The starting design was a 122-residue nanobody modelled against a histidine kinase from Betaproteobacteria, of which the target sequence may be a single domain.

Target sequence: MGERLTTGEICTRSVTIAFKQTPLNGAARLMRENHVGCLVVVDEVGGKRIVVGVLTDRDIVTAVVAADLDPSTLQVEDVMSTDLVTAREDDSLIDLMHTMRRKGVRRIPVVGEQDELIGVVTLDDVLDILAQELGLLVGAIDSEGQRERQIRK

Starting nanobody: QVQLQESGGGLVQAGGSLRLSCAASGTSLSINRSGWYRQAPGKERELVASIRSSGYTRYADSVKGRFTISRDNAKNTVYLQMNSLKPEDTAVYYCAVEGEIDPETHQYYQYWGQGTQVTVSS

A model of the two together, with the target as the first chain:
């Protein structure tokens, strides 16, 4: 565990969600209130939150506003994407990055075996982790320089 | 069984520093994600900083560069070093430690401390 960086280690556990039957106007307000451009859409089954879709602010713009539809007549399930890309907690960071590149996605729900929502991982999360890794290398450079100064006195 | 004891809060002038401590018992901080949340009067509780079992950290944008989270595994204690404090940082600060995943909800349980007041005067 401490030797391998996994998707579970880096993901965010607090996820802004919507339900399939959430009115679309309500979903847009959730995005505004929580300062997010993406909602994970879940269905609640037996106390578990099962991921069934993703709704983005772009989905609303392109599918509703640009199509001149009245959002007050729509629910999240009418607009959401159901072609899901998901990850598991045990997925390596390398596998996660390959998935993001291959599928062209910047946000991936992290799920259990039955698509139970666990968290979300974003490209920003991955970049933050990589920046922290780079910080370790910068520290090694500084230590090498200090050693050279001591040796060359 | 899990107990979290925060300390280190108090009154400080703007620009000052404080260090919060959270001593944990009944759980190991070396294995479990832990962190600090805060709640200002009339506002929702928000994440300030977290540290993973691996040692990787995350910060709220409003505190990046000013606050540093750290952990002492031998003392089973997580710290929040708060520098360059602003009046906007005034809040009750809560220690939180992630527990086991709940098999019924598939969500991670969270344990909370009782909170410590931080007040930053201008």
């Amino acid at each position: 565990m401490g030797e391998r960086l996994t998707t579970g280690e880096i993901c965010t556990r607090s996820v802004t969600i919507a339900f399939k039957q959430t009115p679309l106007n309500g979903a847009a307000r959730l995005m505004r209130e929580n300062h997010v451009g993406c909602l994970v859409v879940v269905d609640e089954v037996g106390g578990k939150r099962i991921v069934v879709g993703v709704l983005t602010d772009r989905d609303i713009v392109t599918a509703v506003v640009a199509a001149d539809l009245d959002p007050s007549t729509l629910q999240v399930e009418d607009v959401m994407s159901t072609d899901l890309v998901t990850a598991r907690e045990d997925d390596s960071l390398i596998d996660l990055m390959h998935t993001m590149r291959r599928k062209g996605v910047r946000r991936i729900p992290v799920v259990g075996e039955q698509d139970e929502l666990i968290g979300v991982v974003t490209l920003d999360d991955v970049l933050d982790i990589l920046a922290q890794e780079l910080g370790l290398l910068v520290g090694a450079i500084d230590s090498e320089g200090q050693r050279e100064r001591q040796i060359r006195k | 069984q899990v107990q979290l004891q925060e300390s280190g809060g108090g009154l400080v002038q703007a620009g000052g520093s404080l260090r919060l401590s959270c001593a944990a018992s009944g759980t190991s901080l070396s294995i479990n994600r832990s962190g600090w949340y805060r709640q200002a009067p009339g506002k929702e509780r928000e994440l300030v900083a977290s540290i993973r079992s691996s040692g990787y950290t995350r910060y709220a944008d409003s505190v990046k560069g000013r606050f540093t989270i750290s952990r002492d595994n031998a003392k089973n204690t997580v710290y929040l070093q708060m520098n360059s404090l602003k009046p906007e940082d005034t809040a009750v600060y809560y220690c939180a430690v992630e527990g086991e995943i709940d098999p019924e909800t598939h969500q991670y349980y969270q344990y909370w401390g009782q909170g410590t007041q931080v007040t930053v005067s201008s």

Every structure and binding effect described here was computed, not measured. Residues are numbered sequentially along each chain, without an antibody scheme.

The nanobody's CDR1 and CDR2 loops met the target's Gly8 to Arg13 segment, and CDR2 also lay against the helix bearing Asp125, Ile129, Gln132 and Glu133. In CDR3, Glu98 formed a salt bridge with target Arg13, while His106 and Tyr108 rested on target loops.

The first design, S54G+Y56W, altered CDR2, where Ser54 lay against target Glu9 and Tyr56 against target Leu5, Ile129, Gln132 and Glu133, hydrogen-bonding to the last. Predicted affinity decreased sharply. No reliable pose emerged. Tryptophan may have fitted the helix poorly, but its effect could not be separated from the glycine's.

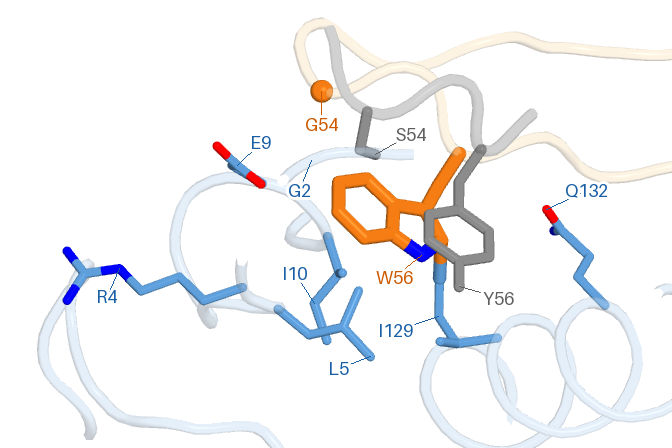
S54G+Y56W near target Leu5, Glu9, Ile129 and Gln132, with old side chains gray, new ones orange and target residues blue. Each close-up shows one of several predicted models, with close polar atoms joined by dashes; the discussion ignores those that don't recur across predictions.

T57K replaced binder Thr57, whose backbone hydrogen-bonded to target Gln132. The swap was predicted to destabilize the complex greatly, and the nanobody's placement became uncertain. Lysine has the same backbone groups, so the branched threonine may have mattered for holding them in position.

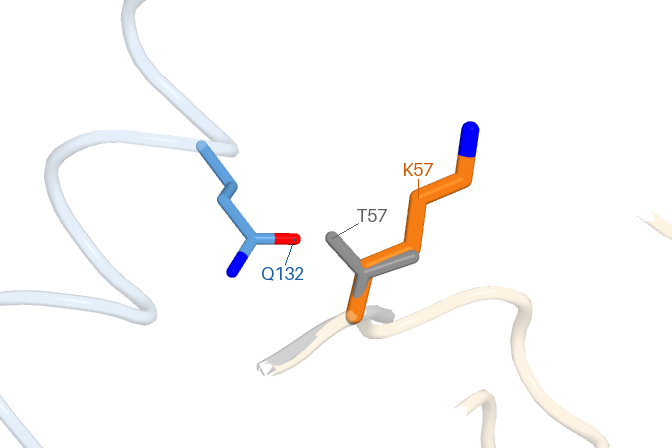
T57K overlaid on the earlier pose, beside target Gln132.

Y56G removed the binder ring that spanned target Leu5, Ile129, Gln132 and Glu133. The result was a large predicted loss, with no dependable binding geometry. Tyrosine probably suited this patch because its ring covered nonpolar side chains while its hydroxyl reached the glutamate.

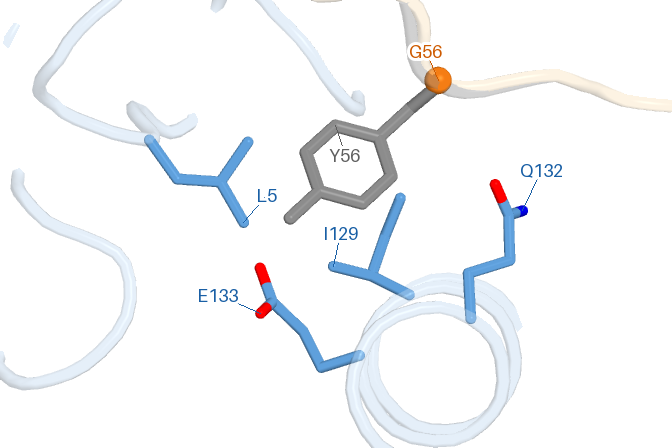
Y56G on the earlier pose, with target Leu5, Ile129, Gln132 and Glu133.

In R52Y, tyrosine replaced a CDR2 arginine that leaned on target Glu9 and hydrogen-bonded to the backbone of Glu9 and Ile10. The modelled interaction got weaker. New contacts could not be assigned, but a rigid ring may have been awkward so close to the target's main chain.

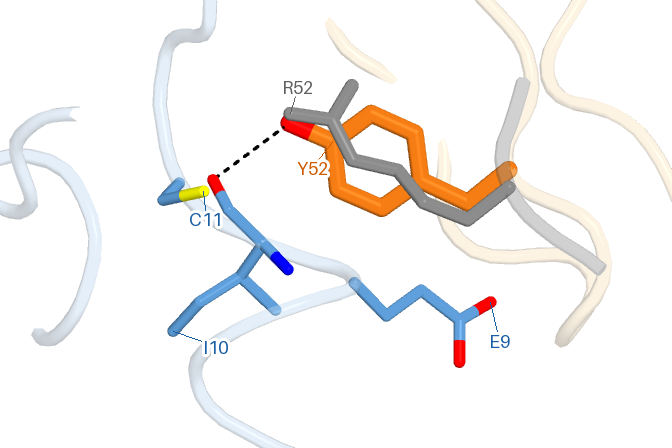
R52Y beside target Glu9, Ile10 and Cys11.

R58N+Q107V changed binder Arg58, which formed a salt bridge with target Asp125 and a hydrogen bond with Thr12, and binder Gln107, which only grazed target Arg49. Predicted affinity fell steeply, leaving no trustworthy pose. Short, neutral asparagine could not replace the salt bridge, a plausible cause, although valine may have contributed.

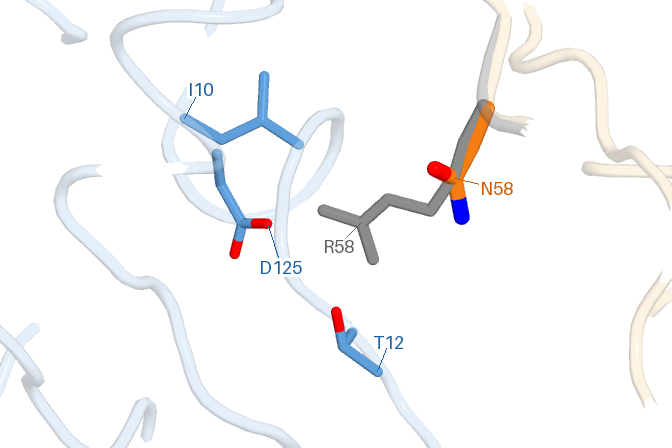
R58N overlaid on the earlier pose, near target Ile10, Thr12 and Asp125.

R33N+E104T involved CDR1 and CDR3. Binder Arg33 hydrogen-bonded to the backbone of target Gly8, Glu9 and Cys11 and lay against the like-charged Arg13, whereas binder Glu104 merely brushed target Gly47 and Lys48. Together the swaps gave a large predicted loss and an unresolved pose. Arg33 had more contacts to lose, but this design did not isolate it.

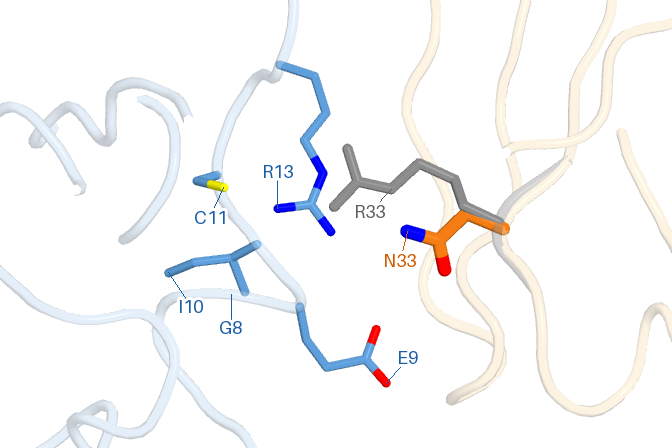
R33N on the earlier pose, with target Gly8 to Cys11 and Arg13.

R33W exchanged the same backbone-binding arginine for tryptophan. The modelled interaction became much weaker, and the nanobody found no convincing position. An indole probably could not reproduce the hydrogen bonds that arginine's guanidinium offered to neighbouring carbonyls.

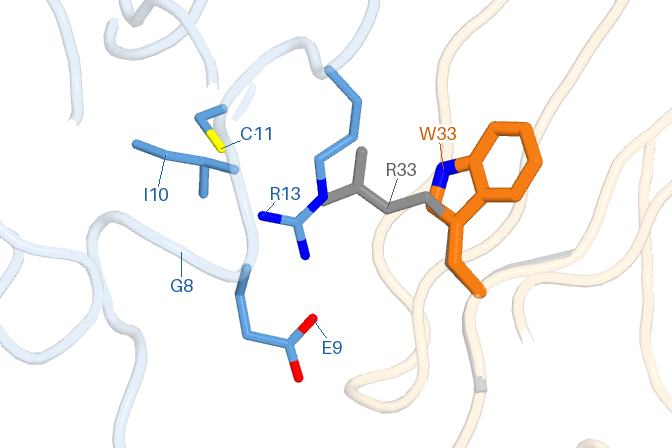
R33W on the earlier pose, facing target Gly8, Glu9, Cys11 and Arg13.

S53G removed the CDR2 hydroxyl that hydrogen-bonded to target Glu9. This was predicted to destabilize the complex severely. With no reliable pose, the cause remained open: glycine offered no polar side chain to the nearby acidic residues and may also have loosened the loop.

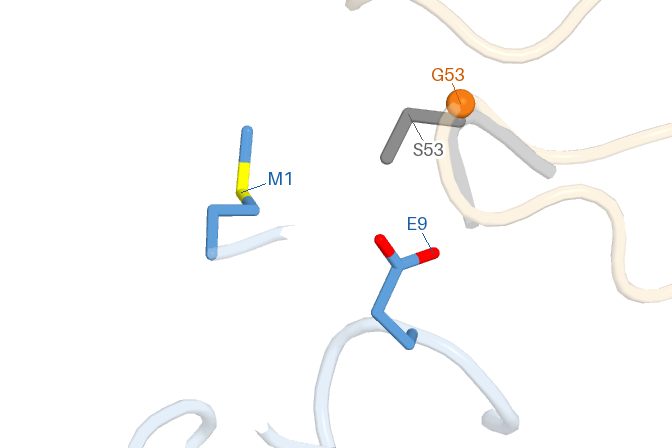
S53G overlaid on the earlier pose, near target Met1 and Glu9.

R52T+Q107R, still made on the starting design, replaced binder Arg52, bonded to the backbone of target Glu9 and Ile10, and binder Gln107, at the fringe of target Arg49. Predicted affinity increased, and this design became the running best. Thr52 touched and hydrogen-bonded to Glu9, while Arg107 lay against Arg49 despite their shared charge. Binder Tyr108 also gained contact with target Ile118, and binder Arg58 lost its hydrogen bond to target Thr12. A compact polar residue and closer CDR3 packing may both have helped, but neither swap was tested alone.

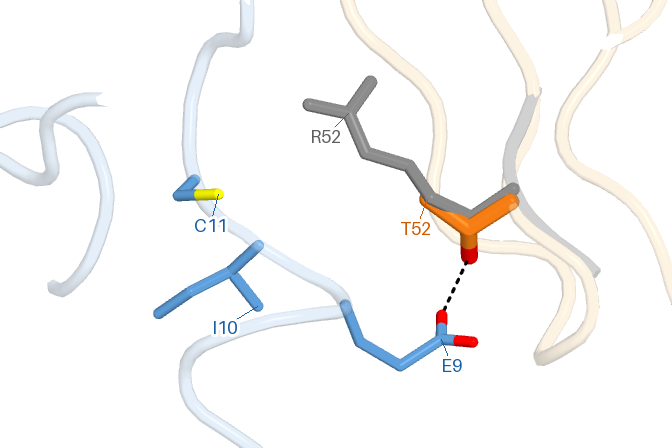
R52T beside target Glu9, Ile10 and Cys11.

On this background, Y108W enlarged the CDR3 ring that contacted target Arg13, Glu89 and Ile118 and hydrogen-bonded to Glu89. A large predicted loss followed, without a well-defined pose. The missing hydroxyl and the added bulk were both plausible causes.

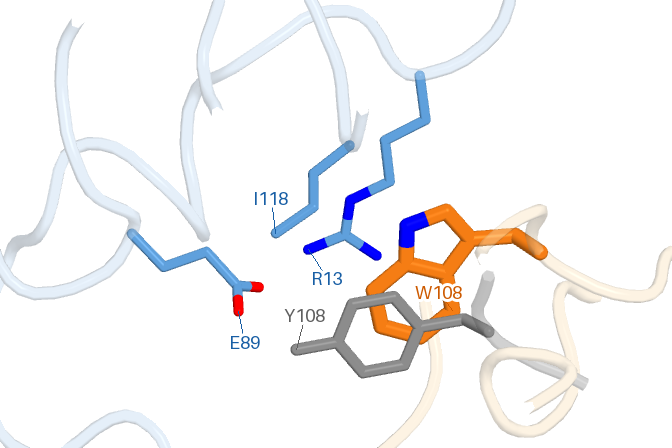
Y108W among target Arg13, Glu89 and Ile118.

R33N, now alone, shortened the binder side chain that reached the backbone of target Gly8, Glu9 and Cys11. Predicted affinity dropped far below that of the running best, and the binding mode was unclear. With both asparagine and tryptophan disfavored, the site appeared to need arginine's combination of reach and hydrogen-bond donors.

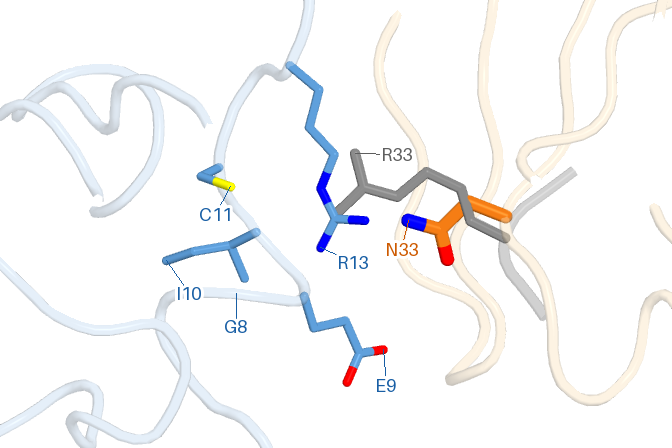
R33N beside target Gly8 to Cys11 and Arg13.

R107L put leucine where binder Arg107 lay against the like-charged target Arg49. The modelled interaction got far weaker, and no credible pose remained. Removing the apparent repulsion thus brought no benefit, perhaps because arginines can stack their flat ends in a way leucine cannot.

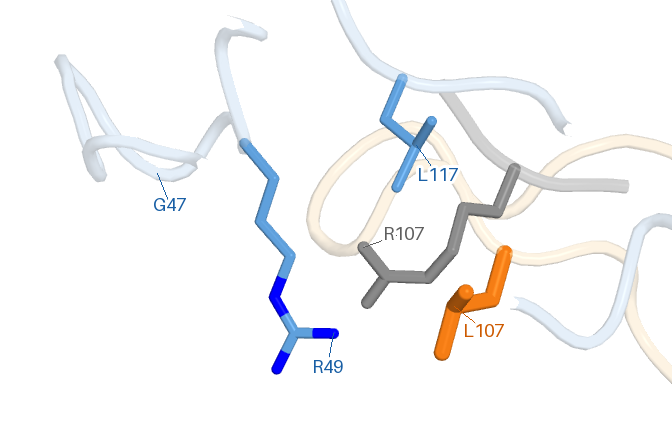
R107L near target Gly47, Arg49 and Leu117.

R58Y replaced binder Arg58, which in the running best paired with target Asp125 and hydrogen-bonded to the backbone of Ile10. The swap was predicted to destabilize the complex strongly. Its contacts were uncertain, but like the earlier asparagine, tyrosine lacked the positive charge that probably anchored this position.

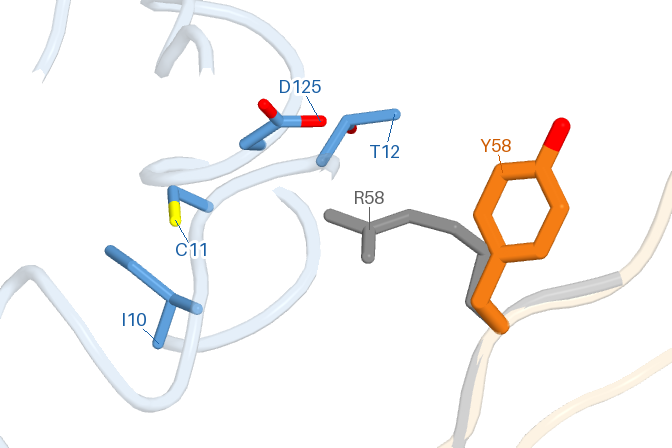
R58Y on the earlier pose, with target Ile10, Cys11, Thr12 and Asp125.

S53R put a long, basic side chain in place of the binder serine that hydrogen-bonded to target Glu9. It produced a predicted gain and joined R52T+Q107R in the running best. Arg53 traded that hydrogen bond for a salt bridge with target Glu3. Taken with S53G, this suggested that the position benefited from engaging a nearby acid, particularly through an opposite charge.

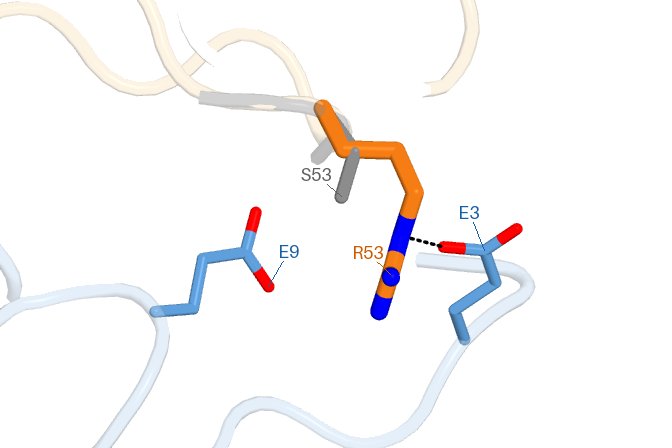
S53R with target Glu3 and Glu9.

Y108W was then repeated with Arg53 present, again replacing the tyrosine that touched target Arg13, Glu89 and Ile118. Predicted affinity decreased. Trp108 lay against target Arg13 and Ser14 and hydrogen-bonded to the Arg13 backbone, giving up Glu89 and Ile118. Elsewhere, binder Arg58 regained its bond to target Thr12, binder Thr105 met target Gly47, and binder Arg107 formed a salt bridge with target Glu44. These additions apparently did not make up for the tyrosine's contacts.

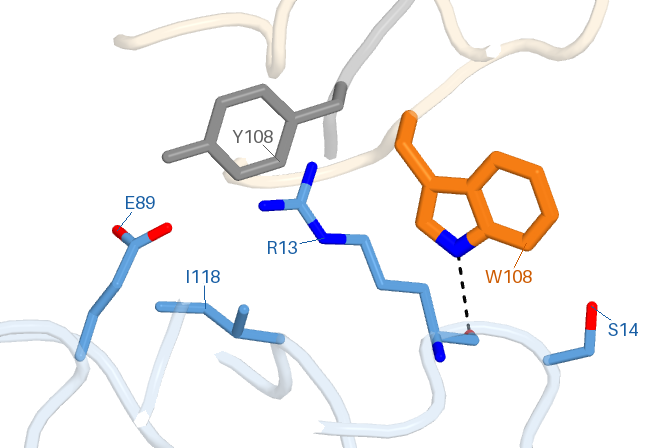
Y108W with target Arg13, Ser14, Glu89 and Ile118.

T52R+Q110L restored arginine where binder Thr52 hydrogen-bonded to target Glu9, and replaced binder Gln110, which had no lasting target contact. The predicted loss was large. Arg52 nevertheless bonded to the backbone of target Glu9, Ile10 and Cys11, and binder Arg58 to target Thr12, while Leu110 stayed unengaged. The contacts did not explain the result, and either swap could have been responsible.

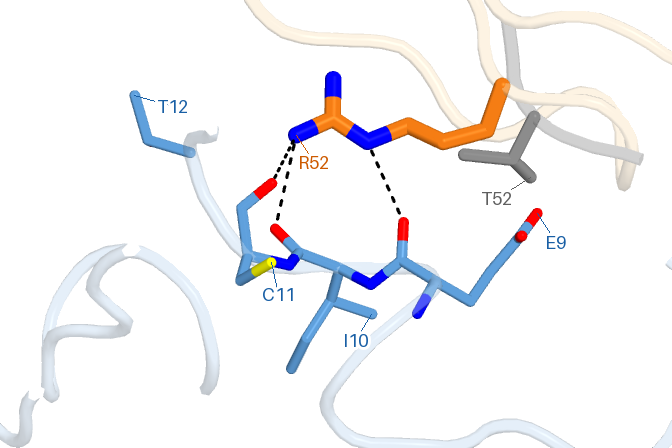
T52R beside target Glu9, Ile10, Cys11 and Thr12.

Y109P placed proline at a CDR3 position that made no consistent contact with the target. The modelled interaction got weaker. Pro109 made none either, so the cause was probably indirect, such as a change in the loop presenting binder Arg107 and Tyr108.

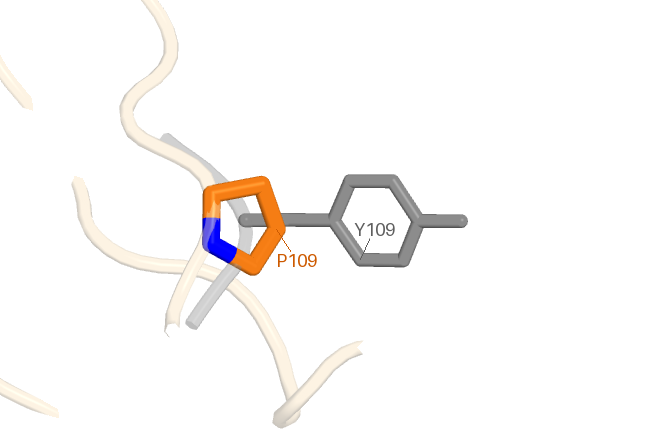
Y109P, with no target residue near enough to be drawn.

The best design overall was R52T+S53R+Q107R. It showed a large predicted gain over the starting nanobody, and its interface was modelled with moderate confidence.

Final nanobody: QVQLQESGGGLVQAGGSLRLSCAASGTSLSINRSGWYRQAPGKERELVASITRSGYTRYADSVKGRFTISRDNAKNTVYLQMNSLKPEDTAVYYCAVEGEIDPETHRYYQYWGQGTQVTVSS

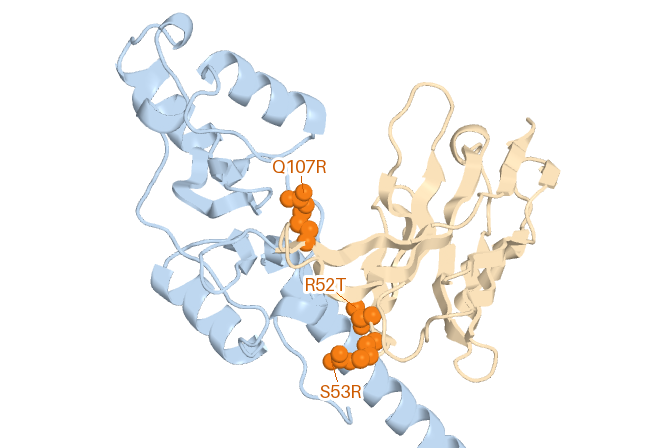
The whole final complex, with the target pale blue, the binder pale orange and the side chains of R52T+S53R+Q107R as orange spheres.

Against this target, the predictions favored binder arginines at position 33, for the target backbone around Gly8 to Cys11, and at 53 and 58, for target Glu3 and Asp125. They favored tyrosines at 56 and 108, each combining ring packing with a hydrogen bond to a target glutamate, Glu133 and Glu89 respectively. Small, polar Thr52 was preferred in combination with Arg107, which lay against target Arg49, and Thr57 was best retained beside target Gln132. They disfavored glycine at the CDR2 contacts tested, aromatic rings at 33, 52 or 58, lysine at 57, leucine at 107, tryptophan at 108 and proline at 109.